# Reshaping a minibinder for an unannotated Actinomycetota protein

A methionine flanked by two aspartates marks one loop of our target, an unannotated protein from Actinomycetota whose sequence may represent a single domain. That loop, a neighboring strand and nearby helices form the site for a 93-residue minibinder. All structures and binding effects here are predicted by computation, not measured in a laboratory.

Target: MLKGRRMAFDYGDARIGIAISDMDGLLAVPLATVKNVLETRENELRALVAEYSPIHLYVGRPLHLSGKEGESSAKAQAFSELLKDITGIPVSLIDERLSTVSAARALKEAGRTAKQARKVIDEAAAVEILEMALNAEKAKR

Starting binder: MRREEREDEILELFRKMYKINRSAGSRFRFAWRLITRDELLEMSEESLEEYLDLLEKFAERWSDYPDGGERDEFLEYLKEIREIAKKLFAEEQ

Predicted structure:
């Protein structure tokens, strides 16, 4: 595997959950949540990416259970293009139909009245996205 | 034998940290998973230290907990892992 950190993003209309890996690309850790506000998000994302200098970015792509692409999938695609534009770092989409990501989102809905739990749950999907990406990288040897 | 014992100590400390993470009221359990022995063996000293630093930053965000006891215990186990890891990597020479 190439040496360097990887970063993953769970794009939501209100908030973007972010996870990061170690330098060997073995493990994922929750990193931050960024408010999805057009006026400020680019600067916050640039600063975060510059701090950790990841070699690859991953964006979760939500798909409908029926397999139909919807507004959320289009937003994830547009966000991945934004990330590429502002960072210059390769960006890949990760299919979110896996049960682990769905379970993390379900717990987020159940825990939305607990402020601290919501912050941690928001990043849980990003961690699962990154875990998938890291596992896919290990499988490509 | 001595190396394997240090690996066992580190993995046990991670298990204790993981238990705290889960018992802190499911709020954290999907944000972090338990490291495996194979992953520990694959990590360089630099990468393990970075991983511990990231976990420490993660735990610092628990400042909204009323008593802080779970965070303090988590951080104490993290400190223990750092000390054992120094010995583990010194023995690899």
């Amino acid at each position: 595997m190439l040496k360097g950190r990887r970063m993953a993003f769970d794009y939501g209309d209100a908030r973007i959950g972010i996870a990061i890996s170690d330098m060997d690309g073995l493990l994922a850790v929750p990193l931050a949540t960024v408010k999805n506000v057009l006026e400020t998000r680019e600067n916050e994302l640039r600063a975060l990416v510059a701090e950790y200098s990841p070699i690859h970015l991953y964006v979760g792509r939500p798909l409908h259970l029926s397999g139909k692409e919807g507004e959320s999938s289009a937003k994830a695609q547009a966000f991945s293009e934004l990330l590429k534009d502002i960072t210059g770092i390769p960006v890949s989409l990760i299919d979110e139909r896996l049960s682990t990501v769905s379970a993390a989102r379900a717990l987020k809905e159940a825990g939305r009245t607990a402020k601290q739990a919501r912050k941690v749950i928001d990043e849980a999907a990003a961690v699962e996205i990154l875990e998938m990406a890291l596992n896919a990288e290990k499988a490509k040897r | 034998m001595r190396r394997e014992e240090r690996e066992d100590e580190i993995l046990e400390l991670f298990r204790k940290m993981y238990k705290i993470n889960r018992s802190a009221g499911s709020r954290f359990r999907f944000a972090w998973r338990l490291i495996t022995r194979d992953e520990l063996l694959e990590m360089s000293e630099e990468s393990l230290e970075e991983y511990l630093d990231l976990l420490e930053k993660f735990a610092e965000r628990w400042s909204d907990y009323p008593d802080g006891g779970e965070r303090d215990e988590f951080l104490e186990y993290l400190k223990e892992i750092r000390e054992i890891a120094k010995k583990l990597f010194a023995e690899e020479q």

Every substitution is in the binder, and each variant is built on and compared with the parent, the best design so far.

## Variant 1

Glu50Arg, Leu54Trp and Asp64Ser together are predicted to be severely damaging. No reliable pose emerges. In the parent, helical Glu50 forms a salt bridge with target Arg5, Leu54 rests against target Ile20 and Val29, and loop residue Asp64 touches target Gln116. Arginine facing arginine may repel, and tryptophan may crowd the strand.

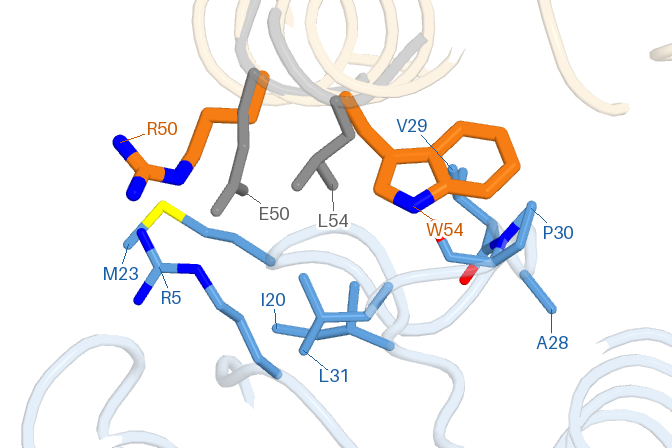
Glu50Arg and Leu54Trp overlaid on the parent's pose near target Arg5, Ile20 and Val29, with old side chains gray, new ones orange and target residues blue. In every panel, a dashed line is a polar contact in that particular model; the text follows the consensus of the predictions, so the two can differ.

## Variant 2

With Ser44Arg and Ser47Asn, predicted affinity decreases sharply. The parent's Ser44, in a loop, and Ser47, in the following helix, both hydrogen-bond to target Asp24, and Ser47 also reaches target Asp22. Small hydroxyls suit close approach to carboxylates, so larger side chains may not fit. The model cannot place this variant confidently.

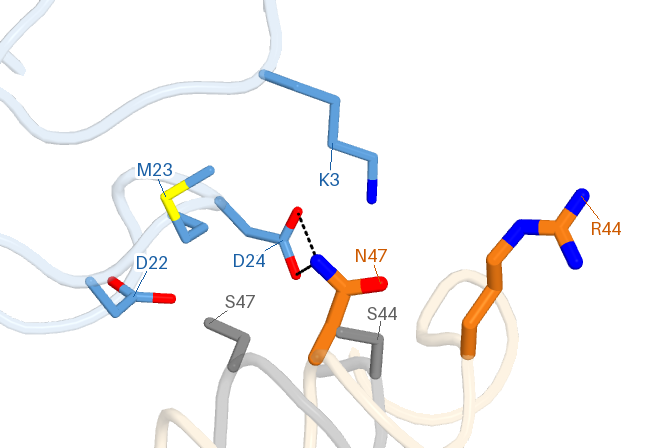
Ser44Arg and Ser47Asn beside target Asp22, Met23 and Asp24.

## Variant 3

The pairing of Glu46Trp and Ser47Gln ranks far lower. Tryptophan cannot keep helical Glu46's salt bridge with target Lys3, and glutamine again enlarges position 47 beside the target's aspartates. Either could explain why the pose becomes uncertain.

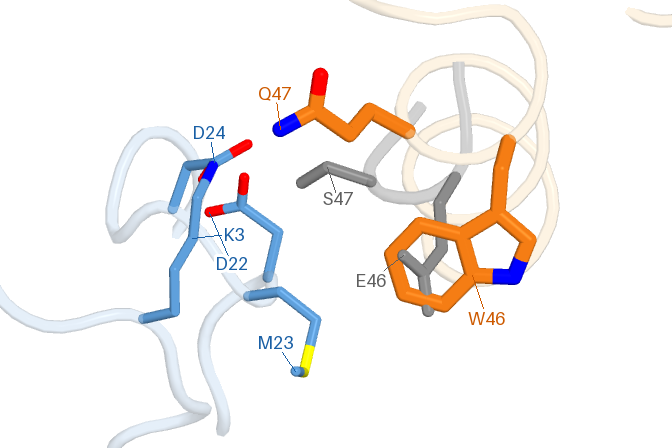
Glu46Trp and Ser47Gln near target Lys3, Met23 and Asp24.

## Variant 4

Arg27Gln with Phe30His is predicted to be advantageous, and becomes the parent. Both sit in a binder loop facing the target's helices. Gln27 keeps arginine's contact with target Ala117 and adds Val120, a nonpolar patch that may prefer an uncharged neighbor. His30 gives up phenylalanine's packing on target Leu107 and only grazes Ala124, which offers no obvious benefit.

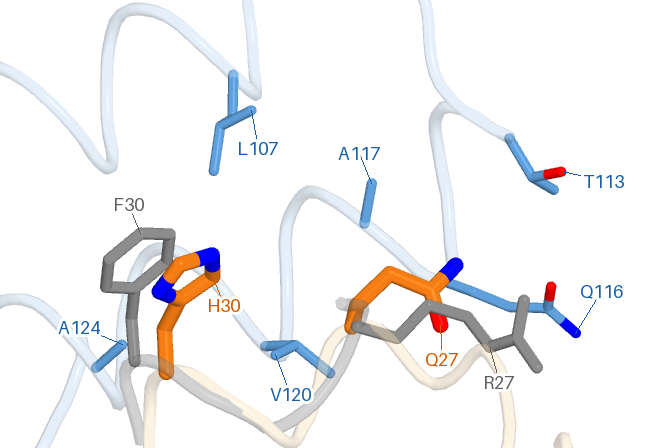
Arg27Gln and Phe30His with target Leu107, Ala117, Val120 and Ala124.

## Variant 5

Combining Glu39Lys, Glu42Gln and Arg61His ranks much lower. The parent's two helical glutamates lie against target Leu27 and Leu26, while Arg61, on the next helix, pairs with target Glu123. Shorter, mostly neutral histidine is unlikely to sustain that salt bridge, though without a dependable pose the cause stays open.

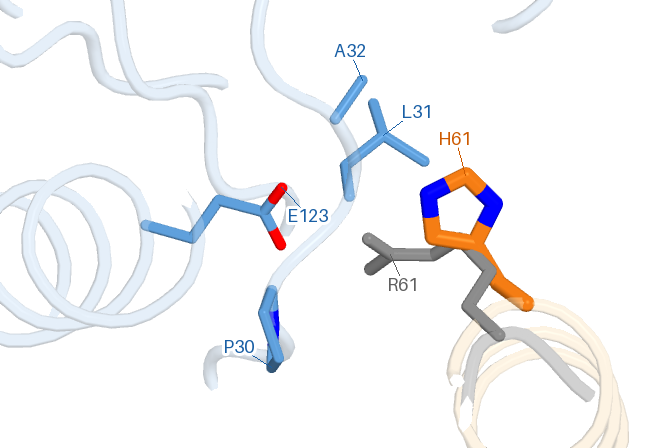
Arg61His overlaid on the parent's pose near target Leu31 and Glu123.

## Variant 6

Predicted affinity decreases steeply with Glu50Asn and Arg61Ala. Both salt bridges, to target Arg5 and Glu123, lose their binder partner, and no convincing complex forms. Asparagine may also be too short to preserve Glu50's hydrogen bond to the backbone of target Met23.

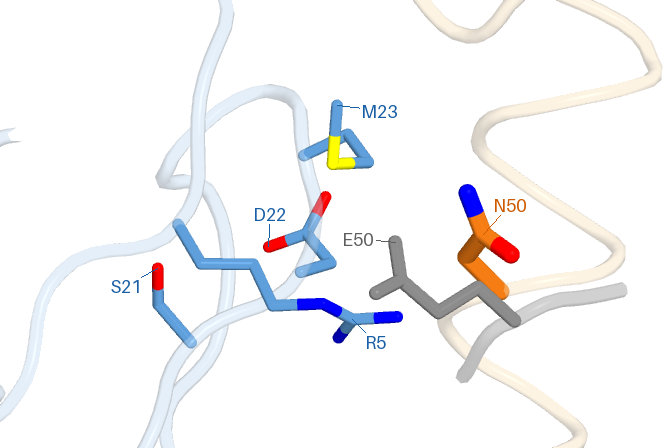
Glu50Asn near target Arg5, Asp22 and Met23.

## Variant 7

Phe28Tyr, Glu39Gly and Phe58His are predicted to be highly damaging as a set. In the parent, loop residue Phe28 covers target Val120, and helical Phe58 covers target Pro30. More polar rings may suit these hydrophobic surfaces poorly, while glycine removes the side chain touching target Leu27. The pose is too uncertain to tell.

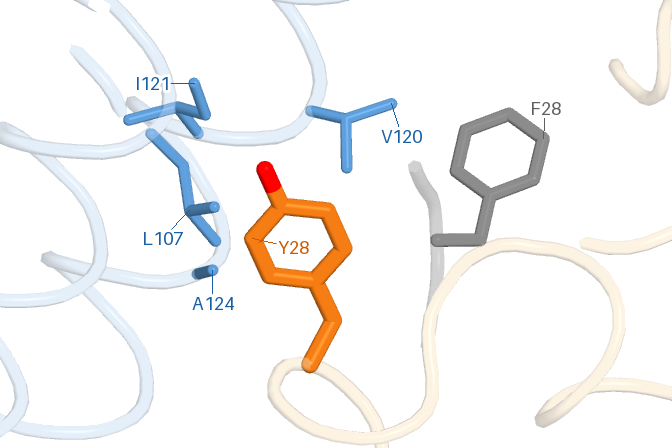
Phe28Tyr overlaid on the parent's pose among target Leu107, Val120, Ile121 and Ala124.

## Variant 8

A variant carrying Glu50Ala, Tyr51Leu and Leu55Ala ranks far below the parent. All three shrink side chains on one helix, leaving no trustworthy pose. Tyr51 spans target Leu27 and Val29, which Leu55 also brushes, so hydrophobic coverage probably suffers. Alanine cannot supply Glu50's polar interactions either.

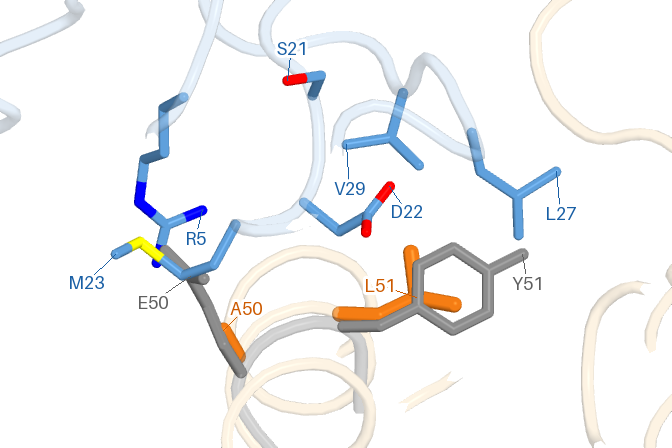
Glu50Ala and Tyr51Leu beside target Arg5, Met23, Leu27 and Val29.

## Variant 9

With Ala31Gln, Tyr51Asn and Leu55Gly, predicted affinity again decreases greatly. Glutamine adds bulk where the binder's loop meets target Ala124, and the other two strip hydrophobic surface from beside target Val29. Docking is unresolved, but a second setback without Tyr51 suggests that its broad ring matters.

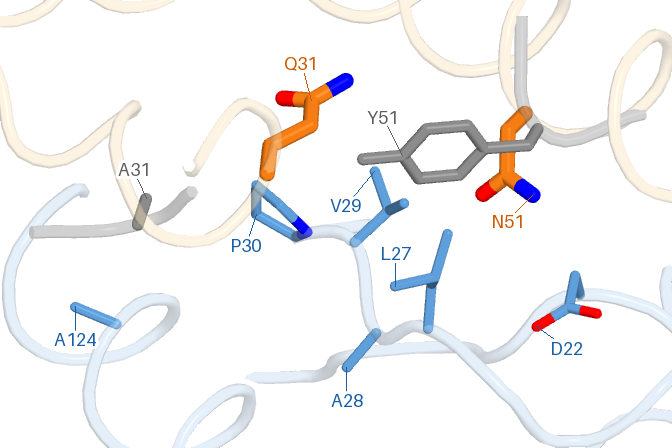
Ala31Gln and Tyr51Asn overlaid on the parent's pose near target Leu27, Val29 and Ala124.

## Variant 10

Ile35Pro, Met43Ile and Glu50Gln rank higher together and are carried forward. In the binder's loops, Pro35 keeps the contact with target Leu27, while Ile43 retains only Leu26 among methionine's target partners. Gln50 loses the salt bridge to target Arg5 but still hydrogen-bonds to the Met23 backbone. Glutamate's reach and hydrogen bonding may therefore matter more than its charge, though the contacts do not explain the gain.

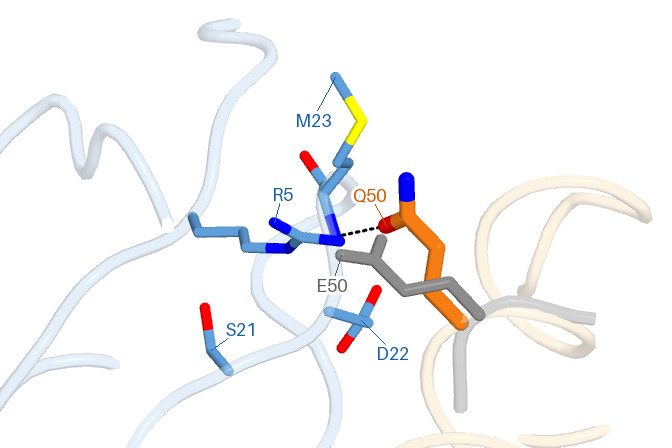
Glu50Gln beside target Arg5, Asp22 and Met23.

## Variant 11

Tyr18Phe and Pro66Ile are predicted to be tolerated, ranking about level with the parent, which stays. Neither position, one in the first helix and one in a loop, contacts the target steadily before or after. Binder Tyr65 picks up a contact with target Val120, to no evident advantage.

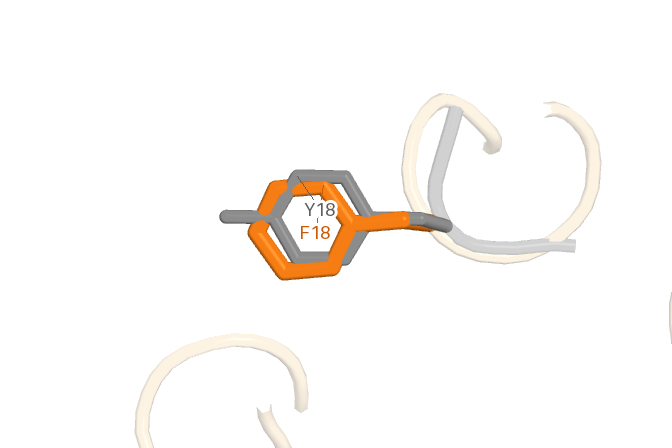
Tyr18Phe, with no target residue close enough to draw.

## Variant 12

Ser47Glu plus Gln50Arg is predicted to be very damaging. The parent's residues hydrogen-bond to target Asp24 and the Met23 backbone. Their replacements would bring negative charge to the target's aspartates and positive charge toward its Arg5. Repulsion and crowding could both account for the lack of a credible pose.

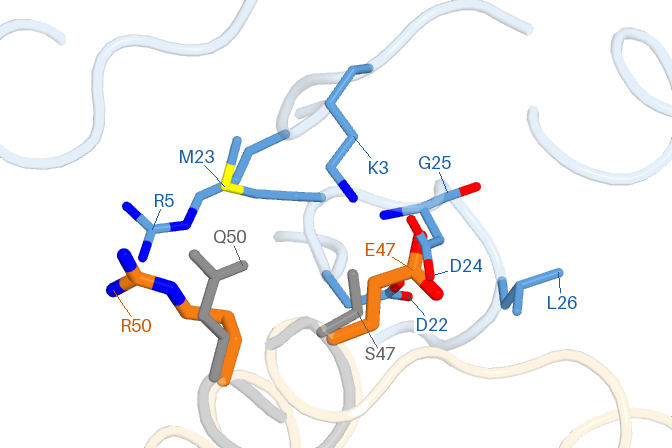
Ser47Glu and Gln50Arg overlaid on the parent's pose near target Arg5, Asp22 and Asp24.

## Variant 13

Predicted affinity increases with Ser26Pro and Trp62Tyr, giving a new parent. Both are loop positions. Trp62 has no steady partner, whereas Tyr62 packs against target Val120 and hydrogen-bonds to Glu123, a natural pairing for a ring tipped with a hydroxyl. Pro26 merely skims target Leu107, as serine did Arg112, but may stiffen its loop. Their separate contributions are unknown.

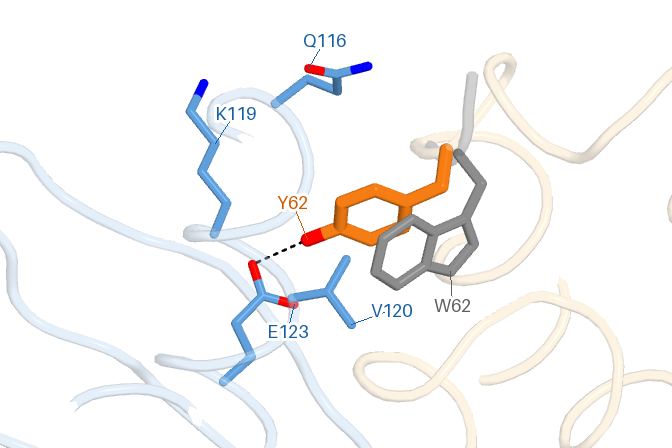
Trp62Tyr with target Gln116, Lys119, Val120 and Glu123.

## Variant 14

Asp38Glu, Leu54Gly and Tyr65Ser rank higher and are adopted. Positions 38 and 65 make no lasting target contact. Gly54 surrenders leucine's packing on target Ile20, Val29 and Tyr52, only brushing Val29 and Pro30. Yet binder Leu55 now meets target Val29, Gln50 reaches target Arg5, and Ser47 bonds to the target's Met23 backbone. Removing bulk may let the helix settle closer, despite glycine's usual cost to helix stability.

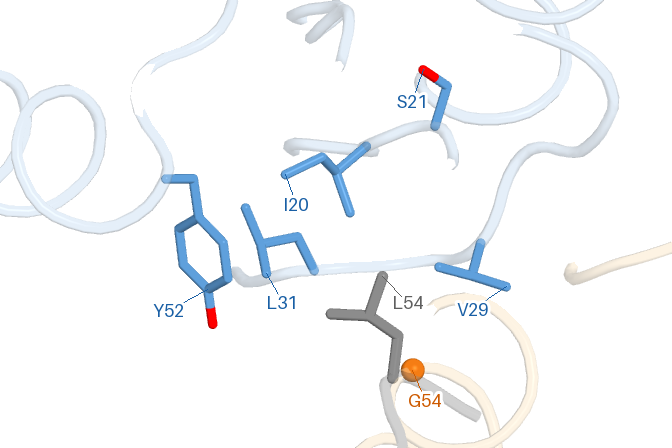
Leu54Gly near target Ile20, Val29 and Tyr52.

## Variant 15

Gln27Met, Gly54Ala and Arg61Leu together rank far lower. Met27 keeps glutamine's contacts with target Ala117, Val120 and Ile121, and Ala54 packs on target Val29. Leu61 touches target Val120 but forfeits arginine's salt bridge to Glu123 and hydrogen bond to the Leu31 backbone. Binder Tyr62 also loses its packing on target Gln116, Lys119 and Val120. Arginine's removal is the likeliest cause, consistent with variants 5 and 6, though it is never tested alone.

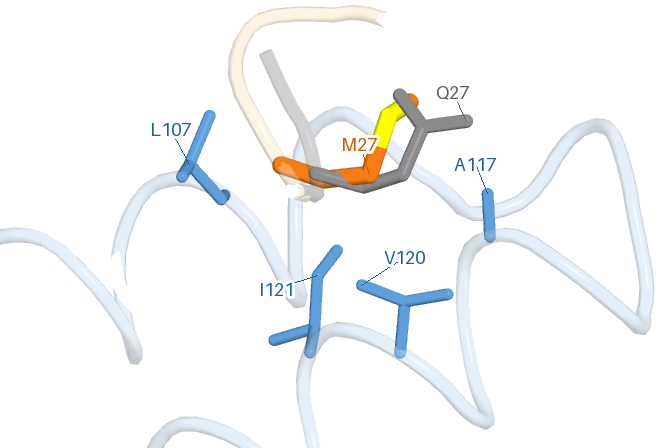
Gln27Met among target Leu107, Ala117, Val120 and Ile121.

## Variant 16

Glu39Gln, Ser47Gly and Lys87Glu leave predicted affinity essentially unchanged, so the parent stays. Gln39 trades a salt bridge with target Lys138 for packing on Leu27 and a hydrogen bond to the Leu26 backbone. Gly47 loses serine's hydrogen bonds to the target's aspartate loop, and position 87 remains outside the interface. Smallness at 47 may count for more than the hydroxyl, unless the new contacts are compensating.

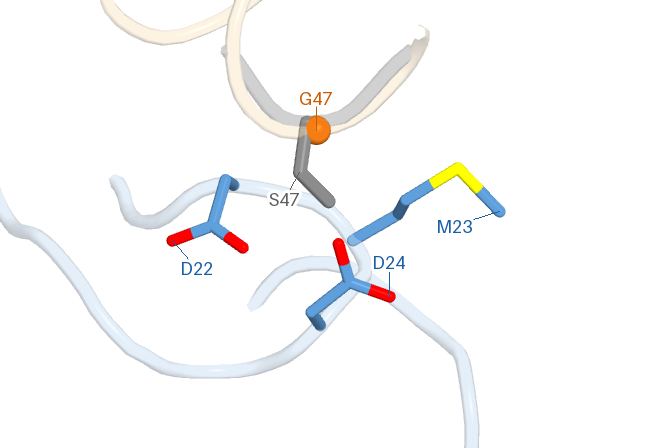
Ser47Gly beside target Asp22, Met23 and Asp24.

## What this target wants

The best design is variant 14, which also carries the substitutions of variants 4, 10 and 13. It ranks far higher than the starting binder, with a confidently predicted interface.

Final binder: MRREEREDEILELFRKMYKINRSAGPQFRHAWRLPTREELLEISEESLEQYLDGLEKFAERYSDSPDGGERDEFLEYLKEIREIAKKLFAEEQ

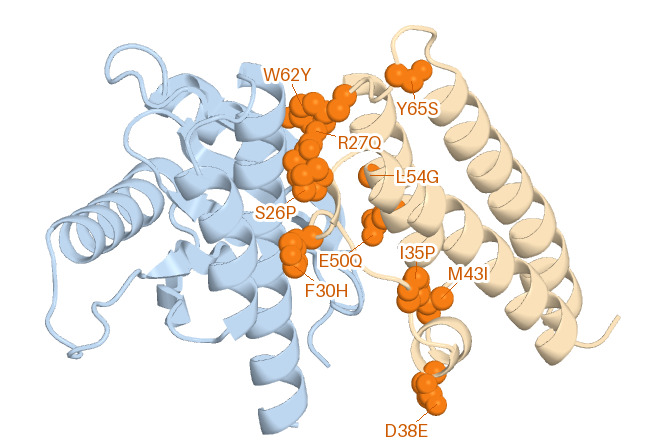
The final complex, with the target pale blue, the binder pale orange and side chains that differ from the start as orange spheres.

Because the substitutions come in groups, each position's preference is an inference. At the target's Asp22–Asp24 loop, the predictions favor small residues, Ser44 and Ser47, with Gln50 long and polar enough to bond to the target's Met23 backbone. Along target Leu27, Val29 and Pro30, they favor hydrophobic cover from Tyr51, Leu55 and Phe58, with little bulk at binder position 54.

On the target's helices, Val120 gathers the binder's Gln27, Phe28 and Tyr62, while target Glu123 takes a salt bridge from Arg61 and a hydrogen bond from Tyr62. At the edge, binder His30 and Arg33 pair with target Glu128 and Glu131.

The predictions argue against enlarging position 47, shortening position 50 or making it positive, stripping the ring from Tyr51, and replacing Arg61 with a side chain that cannot pair with the target's Glu123.